# Designing a minibinder for a Bifidobacterium Immunity protein 35 domain, one variant at a time

The target is an Immunity protein 35 domain-containing protein from Bifidobacterium.

Target sequence: MDIHEAIKLAEQVYPNMGVFGAAQNDVAWIFGLDFKTAENHPSEVGLPQIAVDKQDGSIHQLTPGTDAFWHYMTPDTEEVPLSSL

Starting binder, 93 residues: SLRYRAVSLIKLLSEEPDGIYFYGLMLPIELGDRLFFVEANYRVRGDEIELLAVAVYAKDPSELTEEVVEELIREAVRINSEAIRRALRELRQ

The two are predicted to dock like this:
């Protein structure tokens, strides 16, 4: 699937969020998500990230430090500028 | 000498009377498969970008020595600050 299809899937699964940033590697499209309603606490850090698996289209929440996070955040990860879309 | 690559993203979180708040992240990628992740919150007031909170993660936690953590935070602040300033200039054009 291309990145536009992957973004659409991500937004369908997380309807209260939008994609603010993107990256890719050989195994996944990786998206940073932001809440559509602003719930920002300056002392708390973290916005959610997800992976869309390029092989089967499955969606995985990427909680930093977990095995799933490191499985998809591979060394060949490259930024995809949203302006290039 | 080679330096690691980094993927970075920023997001404007809110505009408040005391400043503009941003989230930033950095995924530093090095030759040899060492993986880290840094995320942080910032407040912008005028030309000042203040680091409010930061979290640092490593695929191999034994690699998070004090020296490595300090370097990762410094690099994340540098990259995120450059992107924040760029974003603010573009919004003000």

Everything below, structures and outcomes alike, is computed: the effect of each change was read from a structure prediction model's confidence in the interface, not measured in a lab.

## The central strands: Y23, L35 and F37

Against the running best (here, the starting design), L13F + Y23F + L35S is predicted to leave the binder a much poorer binder. In the starting design, Y23 on strand 2 lies against the target's F20, V45, G46 and L47, L35 on strand 3 covers W70 and P75, and L13 on strand 1 only brushes A38, N40 and L47. The model finds no pose it trusts for the variant, so there are no new contacts to read. Serine is small and polar, so L35S probably gives up greasy cover over W70, but the three changes can't be separated. The starting design stays the running best.

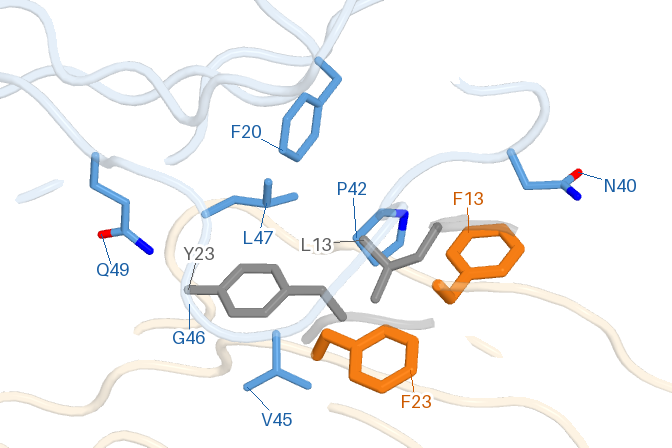
Close-up of Y23F and L13F, with the old side chains in gray, the new ones in orange and target residues including F20, V45 and L47 in blue. In every panel, a dashed line is a polar contact in that particular model; the text counts only contacts that most of the models share.

I'd call S1M + F37Y + E70R a clear loser for binding the target, going by the prediction. S1, in a loop, and E70, on helix 1, have no lasting contact with the target. F37, on strand 3, packs against Q49, P64 and F69. The variant again has no reliable pose. Tyrosine adds a polar hydroxyl to the ring, which may sit badly among those residues. The starting design stands.

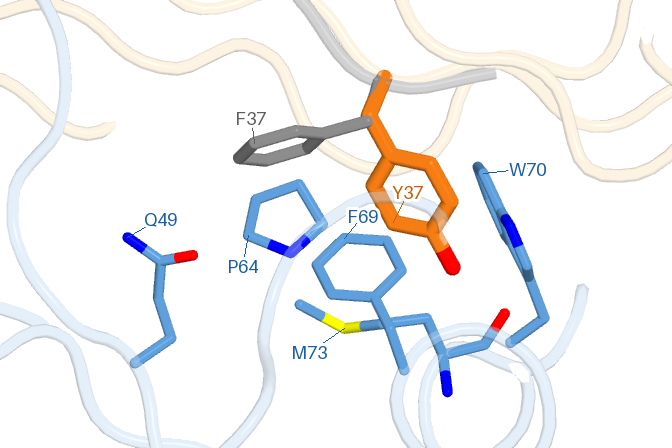
Close-up of F37Y, the variant laid onto the earlier design's pose, with Q49, P64, F69, W70 and M73 drawn.

## Around P75 and W70

Regarding the target, the P17E + P28F + I29V variant is predicted to be a better binder than the running best. Of the three positions, only 29 on strand 2 meets the target, and valine keeps isoleucine's contact with P75. E17 and F28 touch nothing steadily, just like the prolines they replace. Elsewhere, the binder's Y57 picks up G65 and its V7 lets go of T77. These contacts don't really explain the gain. All three substitutions carry forward.

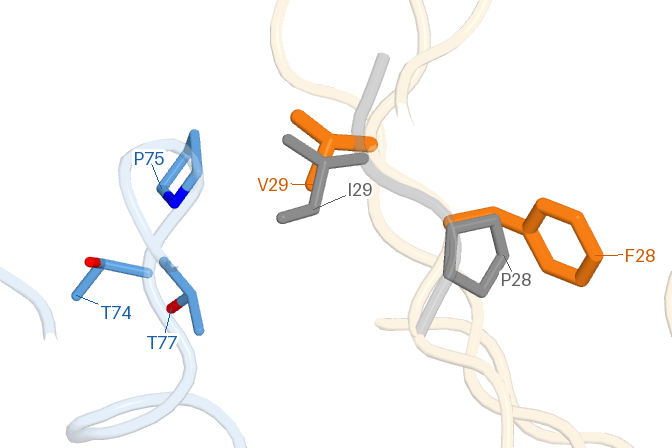
Close-up of I29V and P28F, with the target's T74, P75 and T77 drawn.

All told, the L35Q + A40V + K59L variant is predicted to bind the target much more weakly. L35 now reaches W70, T74 and P75, K59 in its loop also packs on W70, and A40 on strand 3 just grazes V45. With the substitutions in, the model can't place the binder with confidence. Glutamine is polar where leucine was greasy, which may cost cover over W70, though K59L changes that same area. None of the three is kept.

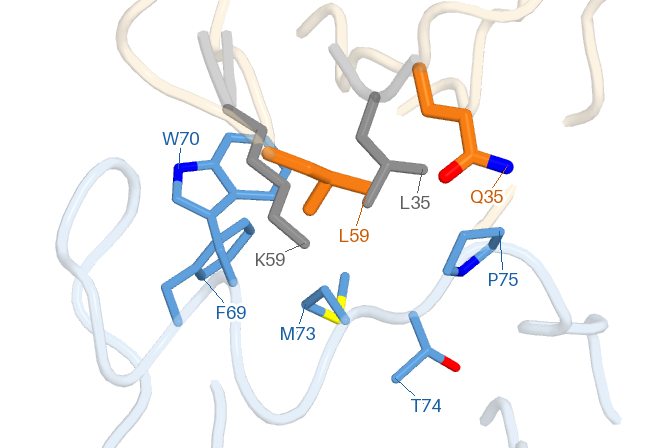
Close-up of L35Q and K59L, the variant laid onto the earlier design's pose, with F69, W70, M73, T74 and P75 drawn.

## The 41–45 loop and the strand 3 edge

L12N + Y21R + N41Y vs. the running best: much weaker, by prediction. N41's side chain hydrogen-bonds to the backbone of P42 and E44 while also packing on V45; Y41 keeps only V45. Y21, on strand 2, packs on P42, and R21 makes no steady contact at all. L12's light touch on D34 goes too. The binder also settles in a different pose, so the losses can't be pinned on one residue. Tyrosine is much bulkier than asparagine, which may be why those hydrogen bonds disappear. The running best is unchanged.

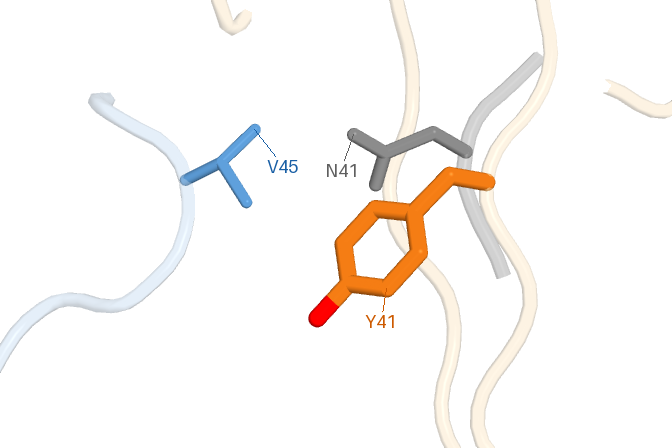
Close-up of N41Y, the old binder laid onto the new pose, with the target's V45 drawn.

Against the running best, I10M + L35A + A58Y is predicted to leave the binder a much poorer binder. I10 on strand 1 skims F20, A58 on strand 4 skims W70, and L35 has its fuller contact with W70, T74 and P75. No dependable pose comes back. Alanine is still nonpolar but much smaller than leucine, so it likely leaves W70 and P75 less covered. All three are dropped.

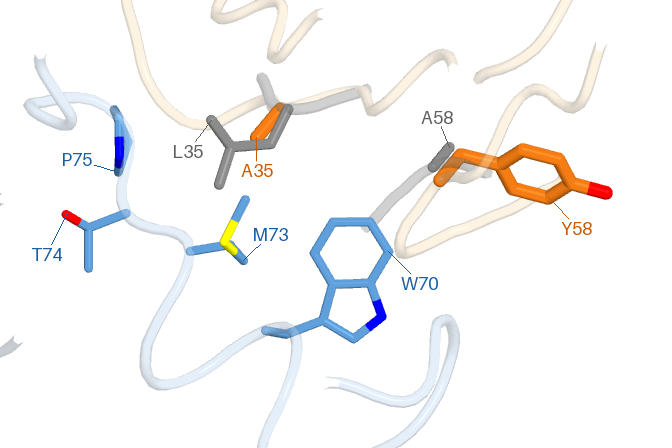
Close-up of L35A and A58Y, with W70, M73, T74 and P75 drawn.

I'd call I10F + E39R + A58V a strong loser for binding the target, as modelled. E39, on strand 3, packs on V45. R39 instead packs on G46 and its side chain hydrogen-bonds to L47's backbone. V58 skims W70 just as alanine did, while F10 loses I10's touch on F20. Further off, L9 loses F20, D33 loses P75 and L35 loses T74. The new hydrogen bond apparently doesn't make up for those losses. The running best stays put.

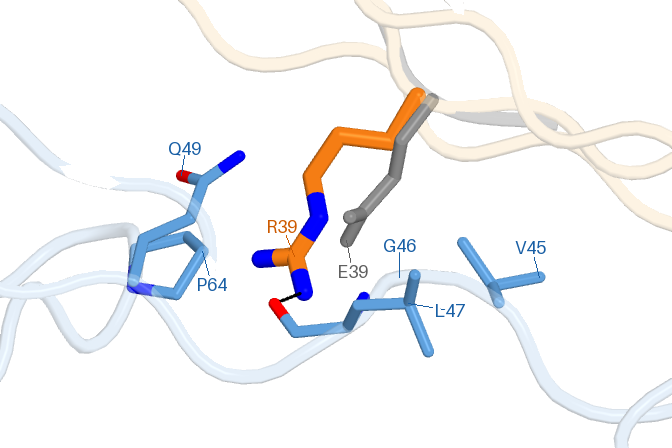
Close-up of E39R, with V45, G46, L47, Q49 and P64 drawn.

## Position 29 and the F37 patch

Regarding the target, the V29M + L35I + F37L variant is predicted to be a far worse binder than the running best. These are all nonpolar-for-nonpolar swaps: V29 sits on P75, L35 on W70, T74 and P75, and F37 on P64 and F69. Even so, the model loses confidence in the pose. F37L removes an aromatic ring facing F69, a likely cost, but the other two could matter as much. Nothing carries over.

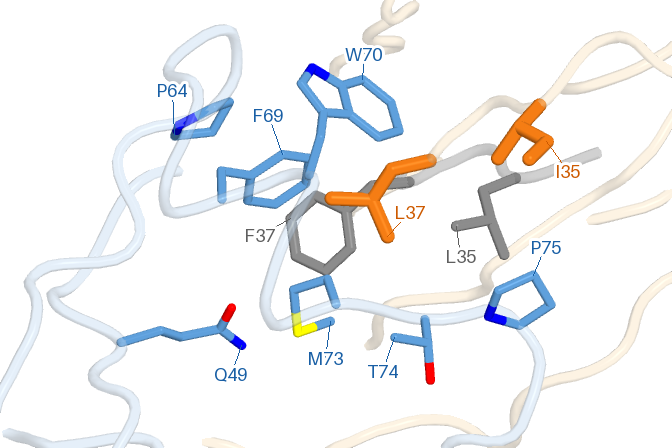
Close-up of F37L and L35I, with target residues including P64, F69, W70 and P75 drawn.

## Strand 1: V7, R5 and K11

All told, the V7I + K11R + Y57L variant is predicted to bind the target much more weakly. K11 packs on F20, D34 and L47 and forms a salt bridge with D34. R11 only brushes F20. I7 meets T77 in place of E78 and E79, and L57 swaps G65 for W70 while holding P64. The pose shifts: F28 gains M73 and T74, L9 trades F20 for A23, R5 loses its bond to T77, and L13 loses L47. Arginine has the same charge as lysine but is bulkier, so fit near D34 may matter as well as charge. The running best remains.

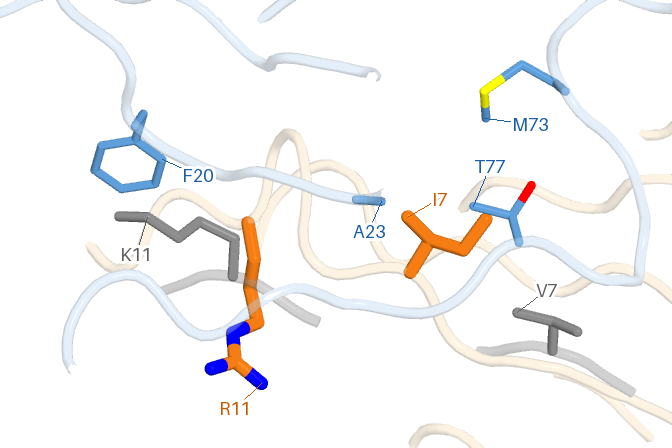
Close-up of K11R and V7I, the old binder laid onto the new pose, with F20, A23, M73 and T77 drawn.

R5K + S8H + A58V vs. the running best: much weaker, by prediction. R5's side chain hydrogen-bonds to the backbone of P75 and T77, whereas K5 just grazes P75. H8 and V58 keep the same faint touches as before, on E79 and W70, and L9 loses E79. Since lysine is also positively charged, charge alone probably isn't what makes R5 useful. R5 is retained, along with S8 and A58.

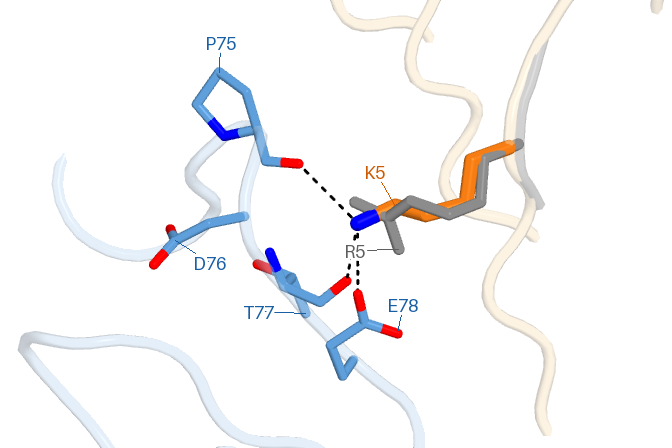
Close-up of R5K, with P75, D76, T77 and E78 drawn.

Against the running best, L13Y + V29I + F37Y is predicted to leave the binder a much poorer binder. Y37 holds P64 and F69 and even adds W70. But Y13 loses L13's contact with L47, and I29 no longer reaches P75. The pose shifts, with L12 gaining F20, M26 gaining Q49 and F28 gaining M73, while R5 loses T77, V7 loses E79 and L9 loses F20. Tyrosine's extra bulk and polarity may suit the spot by L47 poorly. The running best keeps L13, V29 and F37.

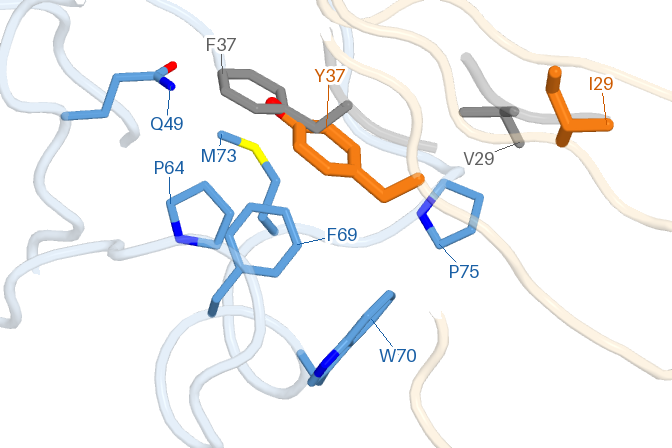
Close-up of F37Y and V29I, with target residues including P64, F69, W70 and P75 drawn.

## Positions 9, 7 and 25

I'd call L9M + E30V + A55R a winner for binding the target, according to the prediction. M9 on strand 1 still packs on F20 and G21 but trades E79 for A22. R55 on strand 4, where alanine only skimmed V45, has a side-chain hydrogen bond to E44's backbone. V30 meets nothing, like E30 before it. Around them, V7 regains T77, L25 gains Q49, N41's hydrogen bond moves from E44 to S43, and D33 loses P75. Methionine is greasy and flexible, which plausibly suits F20 and A22, but the credit can't be divided. All three join the running best.

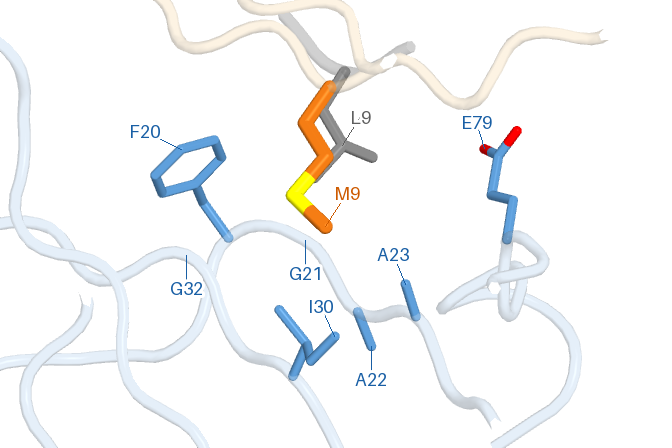
Close-up of L9M, with target residues including F20, G21, A22 and E79 drawn.

Regarding the target, the V7K + S14N + E16L variant is predicted to be a far worse binder than the running best. V7 packs on T77, E78 and E79; K7 keeps only T77. N14 trades a brush with H41 for packing on N40, and L16 loses E16's contact with H41. L27 also loses T77, L35 loses T74, and N41 loses its bond to S43. Lysine's charge might seem suited to E78 and E79, yet those contacts vanish, so valine's compact, greasy shape may matter more. The running best is untouched.

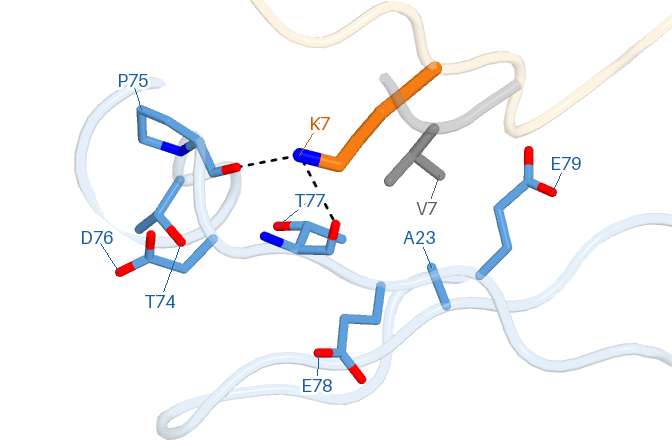
Close-up of V7K, with target residues including T77, E78 and E79 drawn.

All told, the L25A + E70R + N80S variant is predicted to bind the target more strongly. A25, on strand 2, only skims Q49, where leucine packed on it. R70 and S80, both on helix 1, are clear of the target, as were E70 and N80. L27 gains M73 and Y57 loses G65. The contacts don't account for the improvement. These three substitutions are kept.

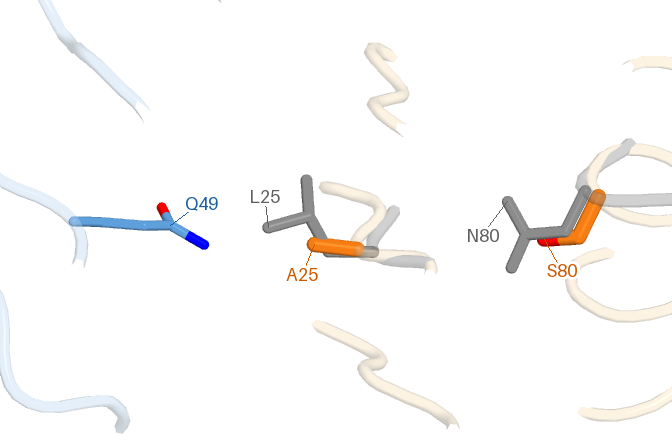
Close-up of L25A and N80S, with the target's Q49 drawn.

## K11, Y23 and F37 in the new background

K11E + E16L + N41G vs. the running best: much weaker, by prediction. K11 still has its salt bridge to D34, N41 hydrogen-bonds to S43's backbone and packs on V45, and E16 no longer has a steady contact. The model has no trustworthy pose for the variant. K11E puts a negative charge where a positive one faced the negative D34, so repulsion is a likely part of the problem; N41G also removes a contacting side chain. All three are discarded.

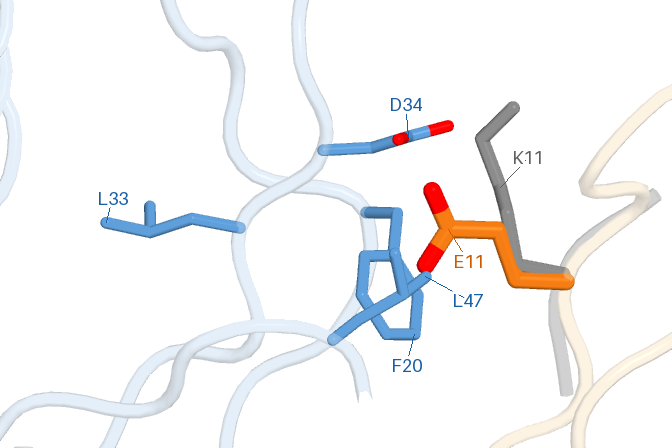
Close-up of K11E, the variant laid onto the earlier design's pose, with F20, L33, D34 and L47 drawn.

Against the running best, F37M + V54I + A58I is predicted to leave the binder a much poorer binder. M37 holds F69 but loses Q49 and P64. I54, on strand 4, gives up a faint touch on V45, I58 still skims W70, and Y23 loses F20. Methionine has no ring, so it may fill this patch less well than phenylalanine. F37, V54 and A58 stay.

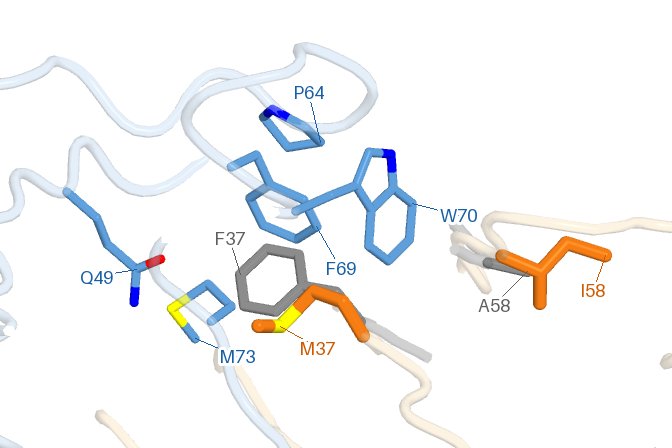
Close-up of F37M and A58I, with Q49, P64, F69, W70 and M73 drawn.

I'd call Y23E + L35W + V54L a heavy loser for binding the target, in the model's view. E23's side chain hydrogen-bonds to the backbone of G46 and L47 but loses F20. W35 covers the same W70, T74 and P75 as leucine, and L54 loses V45. F37 trades Q49 for M73, and Y57 gains W70. Glutamate is charged and has no ring, so it probably can't replace tyrosine against F20. The running best holds.

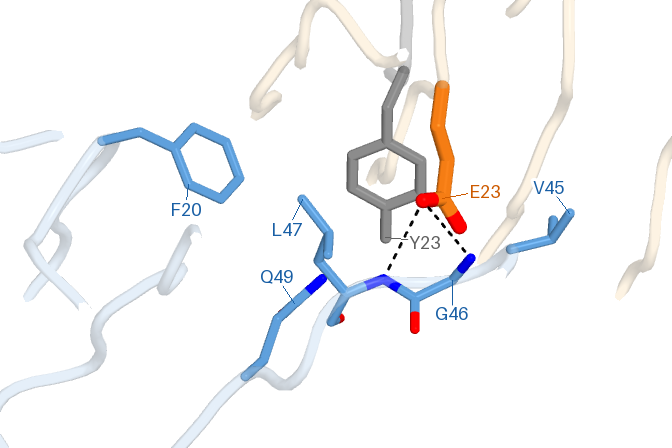
Close-up of Y23E, with F20, V45, G46, L47 and Q49 drawn.

Regarding the target, the R5D + F37Q + A53G variant is predicted to be a far worse binder than the running best. R5 bonds to the backbone of P75 and T77, F37 packs on Q49, P64 and F69, and A53 on strand 4 grazes V45. No credible pose survives. Glutamine is polar and lacks a ring, a doubtful match for F69, but R5D may do as much harm. None is adopted.

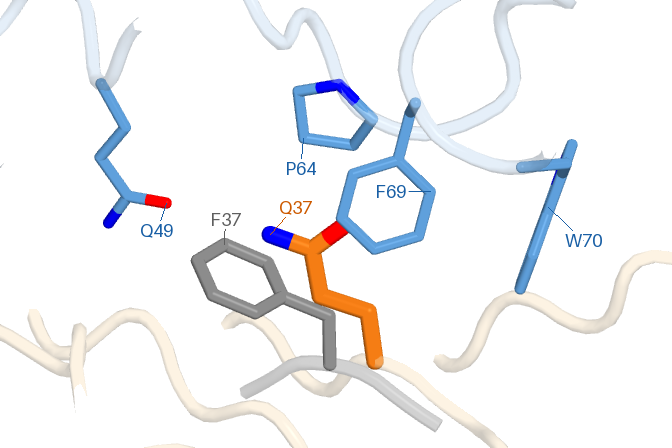
Close-up of F37Q, with Q49, P64, F69 and W70 drawn.

## The overall best

The best design is the one reached with L25A + E70R + N80S. It also carries P17E, P28F, I29V, L9M, E30V and A55R, and is predicted to bind far more strongly than the starting design.

Final binder: SLRYRAVSMIKLLSEEEDGIYFYGAMLFVVLGDRLFFVEANYRVRGDEIELLAVRVYAKDPSELTEEVVRELIREAVRISSEAIRRALRELRQ

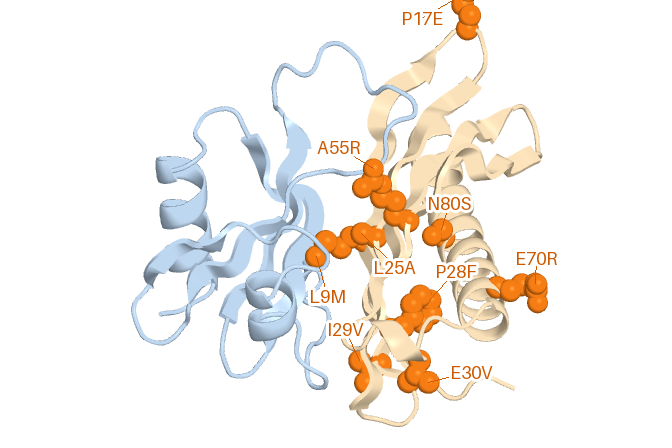
The whole final complex, with the target in pale blue, the binder in pale orange and the side chains that differ from the start as orange spheres.

## What this target wants from a binder

The predictions favor a mostly greasy surface pinned by a few polar contacts. F37 should stay phenylalanine: tyrosine, leucine, methionine and glutamine all appear only in weaker variants, though always with other changes. L35 looks similar over W70 and P75, where serine, glutamine, alanine, isoleucine and tryptophan all came in losing sets. Keep an aromatic at 23 for F20 and the V45–L47 stretch; tyrosine is the safest choice. A compact valine seems to suit 7 and 29, and methionine is acceptable at 9.

For the polar contacts, keep K11 facing D34, R5 on the backbone of P75 and T77, and N41 by the 43–45 loop. Neither a same-charge swap nor a reversed charge helped at 5 or 11. Avoid polar side chains against W70, negative charge near D34, and trading F20 contact for a new hydrogen bond. Positions away from the target, such as 17, 70 and 80, appear more tolerant, but their changes came in groups, so their separate effects remain unknown.